# Recognizing a mixed aromatic and charged surface on a Phytophthora protein

A site that mixes aromatic rings with charged groups poses two problems at once. A binder must cover the rings with nonpolar surface, yet offer a polar partner to any charge that it shields from water. Here the site belongs to an exodeoxyribonuclease X-like C-terminal domain-containing protein from Phytophthora, and the binder is an antibody Fv. All the structures and binding effects described are inferred by computation, and none is measured.

Target sequence: MSNELTFGKYKGTPIEEVYASDPGYCRWMHNQPSLNITENIKIFLHSEFLSNDNSYMMSWDKFKGKTLKQISRMDPNYIDWLRKSEFVIEKCPKLLQELN

Starting antibody: VH: QVQLQQPGTELVKPGASVKLSCKASGYTYTNGTMHWVKQRPGQGLEWIGHILLLFGRANYNEKFKRMATLTVDKSSSTAYMQLSSLTSEDSAVYYCARTDGSIEGTIVYWGQGTSVTVSS VL: EIQMTQTTSSLSASLGDRVTISCRASQDVFNLLNWYQQKPDGTVKLLIYYASSLQSGVPSRFSGSGSGTDYSLTISNLEQEDIATYFCQQSFTIPPTFGGGTKLEIK

A model of the two together, with the target as the first chain:
Amino acid sequence: MSNELTFGKYKGTPIEEVYASDPGYCRWMHNQPSLNITENIKIFLHSEFLSNDNSYMMSWDKFKGKTLKQISRMDPNYIDWLRKSEFVIEKCPKLLQELN
Amino acid sequence: QVQLQQPGTELVKPGASVKLSCKASGYTYTNGTMHWVKQRPGQGLEWIGHILLLFGRANYNEKFKRMATLTVDKSSSTAYMQLSSLTSEDSAVYYCARTDGSIEGTIVYWGQGTSVTVSS
Amino acid sequence: EIQMTQTTSSLSASLGDRVTISCRASQDVFNLLNWYQQKPDGTVKLLIYYASSLQSGVPSRFSGSGSGTDYSLTISNLEQEDIATYFCQQSFTIPPTFGGGTKLEIK
């Protein structure tokens, strides 16, 4: 089954790339019961938002506005870098707790 | 905040190509989209295309698909639009504009625009 | 593609007035509708997104409303700095399209 959007401003773009680039559009799609979204995309969005609503959201750096779950899909090495960062270990206890 | 720096003017001969730059500075997300918008003198705004900054994937308005190519250089935080086979109809101001990394993904930051003049 | 129509191309009003600028889409855009201000020097600024959400730093005298195909921007208590052209834009489908603009002047 295709993971590409079949309509809208991201027609032809894989849903994973859209979610990483424009999660707000993805949340809008998720909340529109009448949209003709493929089942693959519905399942992806349901899973991502169910998990993401409980995930830590970055408030600074290059991934501001993204949750750790989103980042782990886009750049897992960045997650590893955060775990080892002296700044995070010393100054960001809430973030450090969520990096497990 | 985020500033998008564009050259002020470009003078181009008919039939030539031009590569317009849009350099982001300040606090910059690696995710989000960069959009390009055309405005002819005294006229409205036309969307040319966008590029997903993290992936380098571009989507185009069919009207511009044959003449515009969008790219991004992440290391210099610079987006580019190449316009080819220019005619006098392509004389316009070209804006770059991008999202701020917000969950809605709306265009928030606009460059000042590059005025492209196609003249012999 | 979705046509966006602003039937009023030019509008003249007095300081302190309330004005409403209309925008109609050729089909439902599901509130993916933004309003932009373009100053005479060409500077463009987001005012309203998602039909009615006020962008950070924009004065509360600006408001957006509407749904489906009919949307409006309202500017209450007009100030001199509000001299500009106002564009609606749908971001539902490719290509995103802009209305023709409404030029606001203070008489």
């Amino acid at each position: 089954m295709s993971n590409e959007l079949t309509f809208g401003k991201y027609k032809g773009t894989p849903i994973e790339e859209v979610y990483a680039s424009d999660p707000g559009y993805c949340r809008w799609m998720h909340n529109q019961p009448s949209l003709n979204i493929t089942e693959n995309i519905k399942i992806f969005l349901h899973s991502e938002f169910l998990s993401n609503d409980n995930s830590y959201m970055m408030s600074w750096d290059k991934f501001k506005g993204k949750t750790l779950k989103q980042i782990s899909r886009m750049d897992p090495n960045y997650i590893d870098w955060l775990r080892k960062s002296e700044f995070v270990i010393e100054k960001c206890p809430k973030l450090l707790q969520e990096l497990n | 905040q985020v500033q998008l720096q564009q050259p002020g003017t470009e003078l181009v001969k008919p039939g030539a190509s031009v590569k317009l730059s849009c350099k982001a500075s300040g606090y910059t997300y690696t995710n989000g989209t960069m959009h390009w918008v055309k405005q002819r003198p005294g006229q409205g705004l036309e969307w040319i295309g966008h590029i997903l900054l993290l992936f380098g994937r571009a989507n185009y308005n069919e009207k511009f698909k044959r003449m515009a190519t969008l790219t991004v250089d992440k290391s210099s935080s610079t987006a580019y639009m190449q316009l080819s086979s220019l005619t006098s109809e392509d004389s316009a101001v070209y804006y770059c504009a991008r999202t701020d990394g917000s969950i809605e993904g709306t265009i928030v930051y606009w460059g000042q625009g590059t005025s492209v003049t196609v003249s012999s | 593609e979705i046509q966006m129509t602003q039937t009023t191309s030019s509008l003249s009003a007095s300081l302190g007035d309330r004005v409403t600028i209309s925008c109609r889409a050729s089909q439902d855009v599901f509130n993916l509708l933004n309003w932009y201000q373009q100053k005479p020097d060409g500077t463009v600024k987001l005012l309203i997104y998602y039909a009615s959400s006020l962008q950070s730093g924009v004065p509360s005298r600006f408001s957006g409303s509407g749904s489906g195909t009919d949307y409006s921007l309202t500017i209450s208590n007009l100030e001199q700095e509000d001299i500009a052209t106002y564009f609606c834009q749908q971001s539902f489908t490719i290509p995103p399209t802009f209305g023709g603009g409404t030029k606001l002047e203070i008489k």

Residues are numbered sequentially along each chain, without an antibody numbering scheme. Each mutant is made from and compared with the reference, the best design so far.

In the starting model, the heavy-chain loop CDR-H2 covers target Tyr10 and Glu17. The light chain meets target Tyr25 and Trp28, and its CDR-L3 runs along target Phe7, Gly8 and Lys9.

## The heavy-chain loops H1 and H3

The predicted outcome of heavy-chain Ile103 to Tyr for engagement of the target is no change. The isoleucine only grazes target Gly24, and the larger phenol finds no lasting partner in this model. The starting design remains the reference.

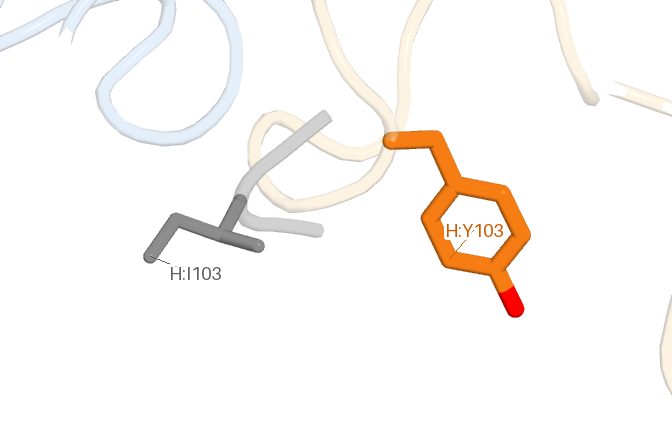
Heavy-chain Ile103 to Tyr is shown with no target residue near enough to draw; in close-ups, old side chains are gray, new ones orange and target residues blue. Only one of the repeated predictions is pictured each time, with dashes for its possible hydrogen bonds; the text goes by what most predictions agree on, which may be fewer bonds.

With heavy-chain Tyr29 to Phe and Ile103 to Tyr introduced together, the predicted affinity rises. The contacts do not explain why: Phe29 gives up the contact Tyr29 makes with target Phe63, Tyr103 again has no steady partner, and heavy-chain Asn31 loses its hydrogen bond to the backbone of target Ala20. Since Tyr103 alone is neutral, Phe29 seems to matter, by itself or in combination. This double mutant becomes the reference.

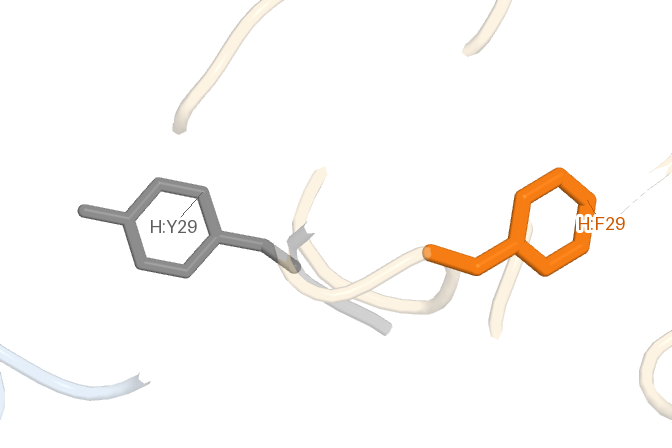
Heavy-chain Tyr29 to Phe is shown in the new pose, with no target residue in drawing range.

## The surface around target Tyr10 and Asp22

Modelled engagement by the mutant combining heavy-chain Gly32 to Asp, Thr33 to Val and Leu52 to Tyr with light-chain Ser91 to Glu wanes sharply. In the reference, Gly32 forms a backbone hydrogen bond with target Ser21, and Thr33 rests on target Tyr10. Leu52 fits among target Tyr10, Glu17 and Ser21, while Ser91 brushes target Lys9. The mutant cannot be placed reliably on the target. Crowding of this closely fitted patch is plausible, but no single replacement can be blamed.

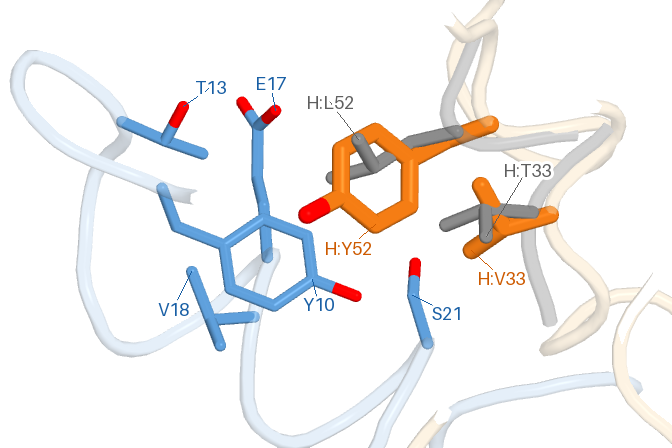
Heavy-chain Leu52 to Tyr and Thr33 to Val are overlaid on the reference pose near target Tyr10, Glu17 and Ser21.

Heavy-chain Val108 to Asp gives no change in computed binding. Neither side chain keeps contact with the target, so the added charge probably lies outside the interface. Valine stays.

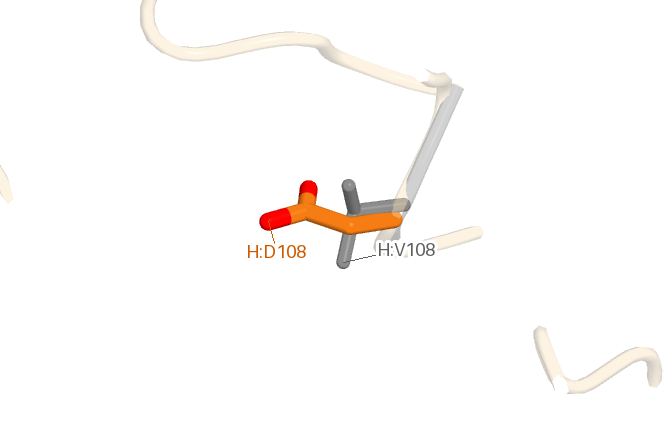
Heavy-chain Val108 to Asp is shown, with no target residue close enough to appear.

Heavy-chain Asp100 to Ser is predicted to leave the stability of the complex unchanged. The aspartate only skims target Lys66, which suggests that there is no firm salt bridge to lose, and serine makes no steady contact. Heavy-chain Asn31 also leaves target Met74, and heavy-chain Gly101 loses its backbone hydrogen bond to target Gly24, without evident cost. The reference stands.

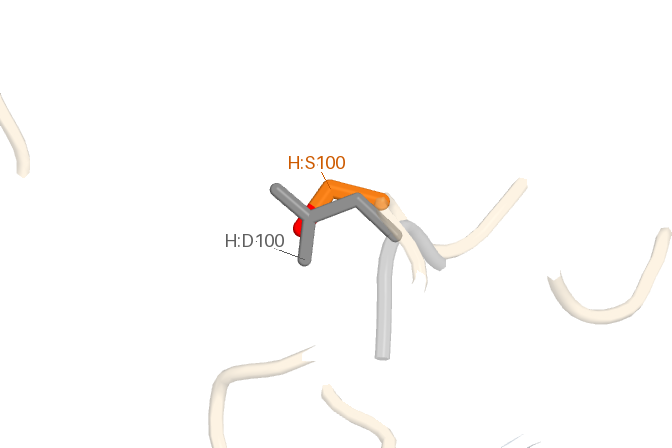
Heavy-chain Asp100 to Ser is shown without target residues, none being nearby.

## The light-chain contacts with target Trp28 and the adjoining loops

The predicted outcome of heavy-chain Gly105 to Asp with light-chain Ser91 to Ile, Phe92 to Leu and Ile94 to Val is a large loss of engagement. In the reference, the Gly105 backbone hydrogen-bonds to target Lys9 and Asp22. Phe92 lies against target Phe7, Trp28 and Leu35 and shares a backbone hydrogen bond with Lys9, which Ile94 also contacts. No dependable pose emerges for the mutant. A carboxylate brought near Asp22 may be repelled, and the smaller side chains at 92 and 94 may cover the target less well.

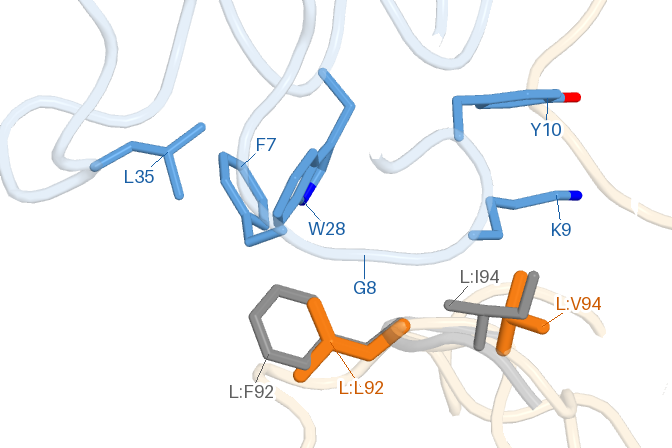
Light-chain Phe92 to Leu and Ile94 to Val are shown with target Phe7, Lys9, Trp28 and Leu35.

With heavy-chain Asn31 to Asp, Gly101 to Asn and Gly105 to Thr introduced alongside light-chain Leu32 to Phe, the expected affinity falls steeply. The reference uses Asn31 against target Met74, both glycines for backbone hydrogen bonds, and Leu32 against target Tyr25 and Trp28. The mutant's position is uncertain. New side chains could distort CDR-H3, or a rigid phenyl ring could fit poorly where leucine meets the two target rings.

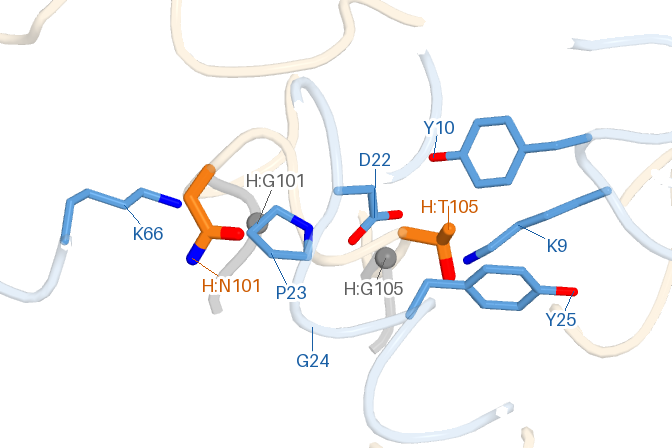
Heavy-chain Gly105 to Thr and Gly101 to Asn are overlaid on the reference pose near target Lys9, Asp22, Gly24 and Lys66.

Heavy-chain Gly101 to Ala with light-chain Leu32 to Lys makes a far worse predicted binder. Again there is no trustworthy model of the complex. Lysine would bring a charge, costly to remove from water, against target Tyr25 and Trp28, while alanine could disturb the backbone that meets target Gly24. This mutant does not separate the two effects.

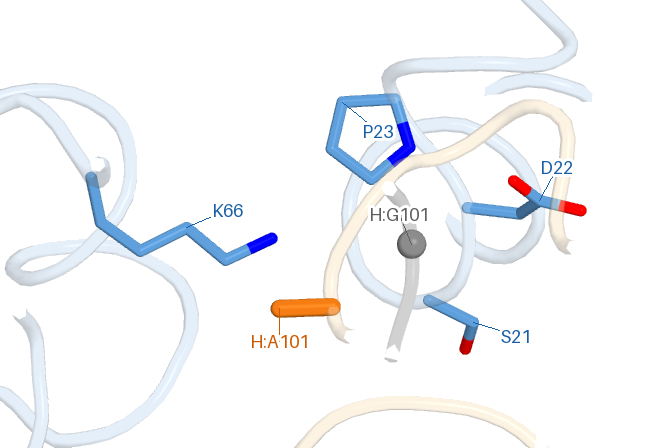
Heavy-chain Gly101 to Ala is overlaid on the reference pose beside target Ser21, Asp22, Pro23 and Lys66.

Heavy-chain Asn31 to Leu with light-chain Phe92 to Gln greatly destabilizes the modelled complex. Asn31 contacts target Met74 in the reference, while Phe92 covers target Phe7, Trp28 and Leu35, a nonpolar cluster that an amide should suit poorly. Both mutants lacking Phe92 have no well-defined pose, which suggests a role for the ring, although each carries other replacements. None of these combinations is kept.

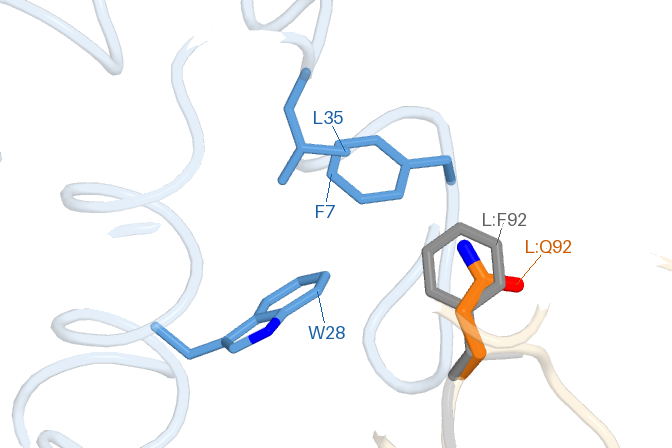
Light-chain Phe92 to Gln is shown with target Phe7, Trp28 and Leu35.

## The heavy chain along target Glu17 to Gly24

The computed outcome of heavy-chain Phe55 to His is a loss of engagement. Phenylalanine lies across target Glu17 and Ala20, whereas histidine keeps only Glu17, and heavy-chain Asn31 also loses target Met74. The smaller, more polar imidazole seems to cover this helix face less well, and Phe55 is retained.

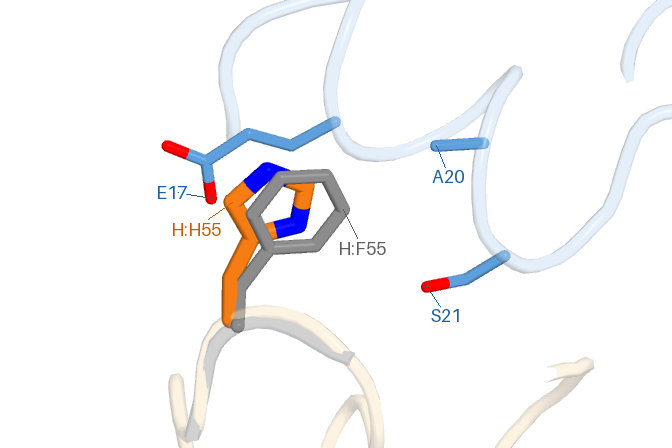
Heavy-chain Phe55 to His is shown beside target Glu17, Ala20 and Ser21.

With heavy-chain Thr33 to Gly and Gly101 to Thr introduced, the predicted affinity falls. Thr101 trades the backbone bond to target Gly24 for contact with target Pro23 and a hydrogen bond to target Lys66, and heavy-chain Glu104 settles against Gly24. However, position 33 loses target Tyr10, heavy-chain Leu52 loses target Glu17, and heavy-chain Asn31 loses target Met74. The losses apparently outweigh the gains, and the reference stands. Still, position 101 can hold a side chain in a defined complex, which casts more suspicion on the earlier replacements of light-chain Leu32.

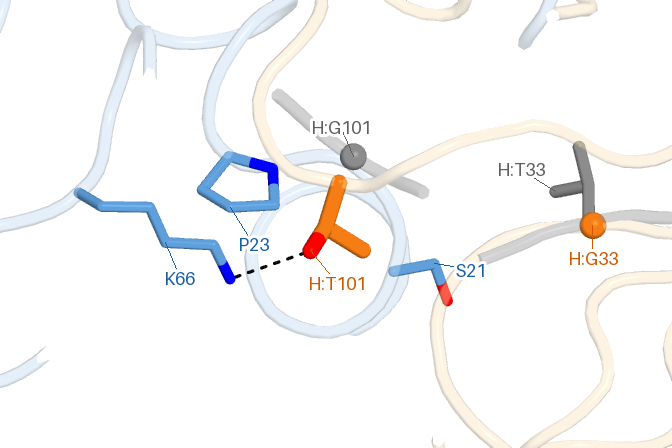
Heavy-chain Gly101 to Thr and Thr33 to Gly are shown in the new pose with target Ser21, Pro23 and Lys66.

## The target charges Lys9, Asp22 and Glu17

Modelled engagement by the light-chain Ser91 to Asp and Thr93 to Ile mutant persists unchanged. Two glancing contacts become closer ones: Asp91 forms a salt bridge with target Lys9, and Ile93 rests on target Gly8. Meanwhile, backbone hydrogen bonds from heavy-chain Gly101 to target Gly24 and from heavy-chain Glu104 to Lys9 disappear, perhaps cancelling the benefit. The pair is not adopted.

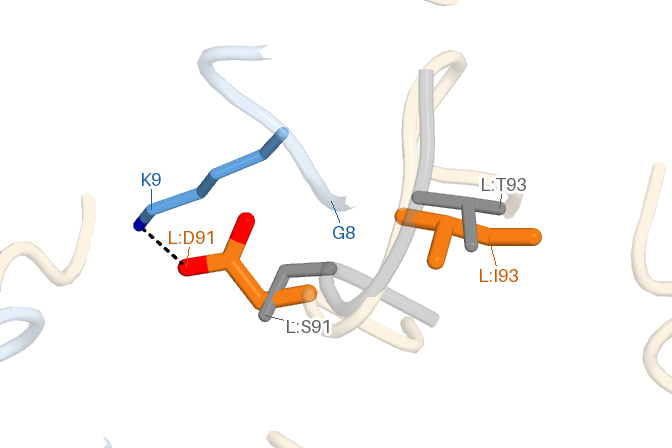
Light-chain Thr93 to Ile and Ser91 to Asp are shown with target Gly8 and Lys9.

Heavy-chain Thr99 to Gln is predicted to stabilize the complex. Threonine has no steady partner, but the longer glutamine reaches target Asp22 with a hydrogen bond, a natural pairing of amide donor and carboxylate acceptor. The pose also shifts. Heavy-chain Asn31 and light-chain Tyr50 gain hydrogen bonds to the backbones of target Ala20 and Gly24 respectively, while the CDR-H3 backbone gives up bonds to target Gly24 and Lys9. The benefit may therefore reflect the whole reseating as well as the new bond. This mutant becomes the reference.

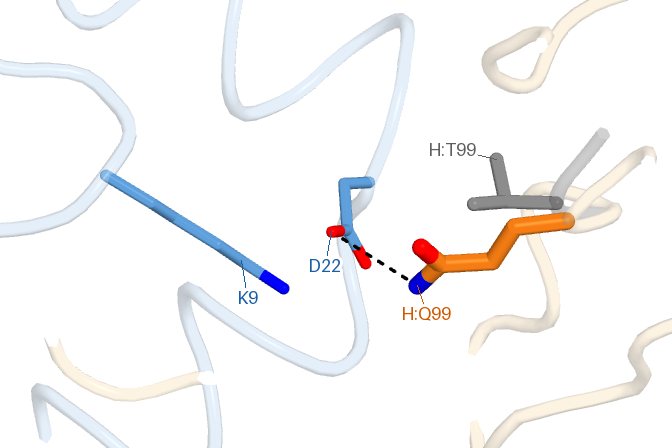
Heavy-chain Thr99 to Gln is shown with target Lys9 and Asp22.

Light-chain Pro96 to Leu brings no change in expected binding. Leucine reaches target Lys9, which proline does not, and light-chain Thr93 closes on target Gly8. This extra packing appears insufficient by itself, and the reference keeps proline.

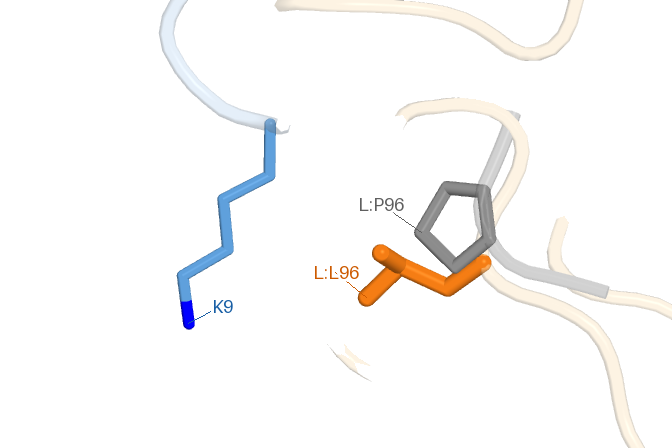
Light-chain Pro96 to Leu is shown beside target Lys9.

Heavy-chain Thr33 to Lys, Leu54 to Phe and Arg57 to Tyr with light-chain Leu32 to Glu strongly destabilize the computed complex. In the reference, Thr33 lightly touches target Tyr10, Leu54 contacts target Met74, and Arg57 lies on target Thr13 while pairing with target Glu17. The mutant has no convincing placement. Tyrosine cannot supply that salt bridge, and glutamate should be a poor neighbor for target Tyr25 and Trp28, though the individual costs are unknown. The reference is retained.

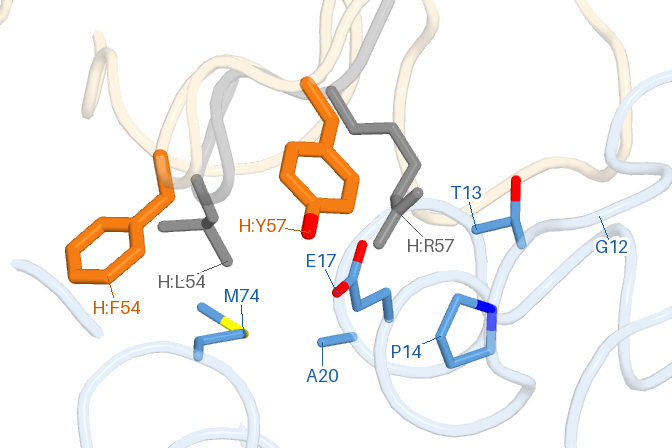
Heavy-chain Arg57 to Tyr and Leu54 to Phe are overlaid on the reference pose near target Thr13, Glu17, Ala20 and Met74.

The predicted outcome of heavy-chain Leu53 to Ile and Gly105 to Ser with light-chain Ser91 to Asp and Pro96 to Leu is improved engagement. Neither heavy-chain position has a steady target contact before or after. Asp91 turns a marginal contact into a salt bridge with target Lys9, and Leu96 adds packing against the same residue. Light-chain Thr93 gains target Gly8, while light-chain Phe92 loses target Leu35.

Lysine has a hydrocarbon stem and a charged tip, so a nonpolar neighbor and a carboxylate may complement it jointly. Neither light-chain replacement brings a gain in its earlier setting, however, and the heavy-chain pair may also contribute. All four are carried forward.

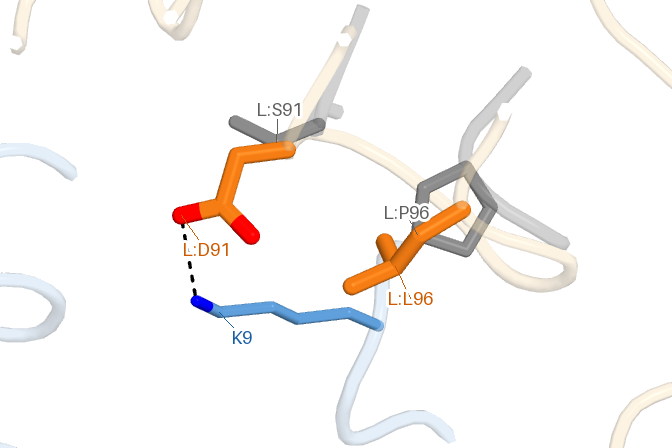
Light-chain Ser91 to Asp and Pro96 to Leu are shown around target Lys9.

## The interface as a whole

This last mutant is the best design overall. It is predicted to bind far better than the start, with moderate confidence in the modelled interface. It carries heavy-chain Phe29, Ile53, Gln99, Tyr103 and Ser105, and light-chain Asp91 and Leu96.

Final antibody: VH: QVQLQQPGTELVKPGASVKLSCKASGYTFTNGTMHWVKQRPGQGLEWIGHILILFGRANYNEKFKRMATLTVDKSSSTAYMQLSSLTSEDSAVYYCARQDGSYESTIVYWGQGTSVTVSS VL: EIQMTQTTSSLSASLGDRVTISCRASQDVFNLLNWYQQKPDGTVKLLIYYASSLQSGVPSRFSGSGSGTDYSLTISNLEQEDIATYFCQQDFTIPLTFGGGTKLEIK

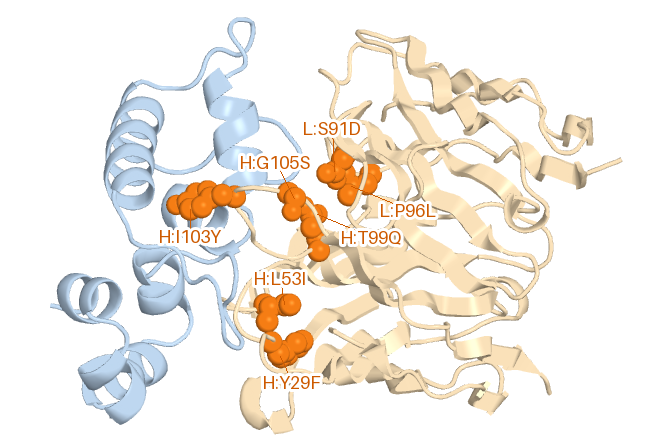
The final complex is shown with the target pale blue, the binder pale orange and side chains that differ from the start as orange spheres.

In the final model, heavy-chain Tyr103 lies against target Arg27, Phe49, Asn52 and Gln70 and hydrogen-bonds to Asn52, while heavy-chain Glu104 pairs with Arg27. Tyr103 lacks these contacts when first introduced, and the Gln99 bond to target Asp22 is not among the final contacts, so the details of CDR-H3 deserve caution.

The predictions favor nonpolar cover for the target's rings and helix face: light-chain Phe30, Leu32 and Phe92 around target Trp28, heavy-chain Leu52 beside His50 on target Tyr10, and heavy-chain Phe55 over target Ala20. They also favor matched partners for its charges: heavy-chain Arg57 for Glu17, a long neutral donor at heavy-chain 99 near Asp22, and light-chain Asp91 with the aliphatic Ile94 and Leu96 around Lys9.

They disfavor histidine at heavy-chain 55. On the weaker evidence of combined replacements, they also argue against charge or extra bulk at light-chain 32, removing the ring at light-chain 92, and disturbing heavy-chain Thr33, Leu52 or Arg57. An added contact does not ensure better predicted binding at this site, and each is best judged together with what the neighboring loops give up.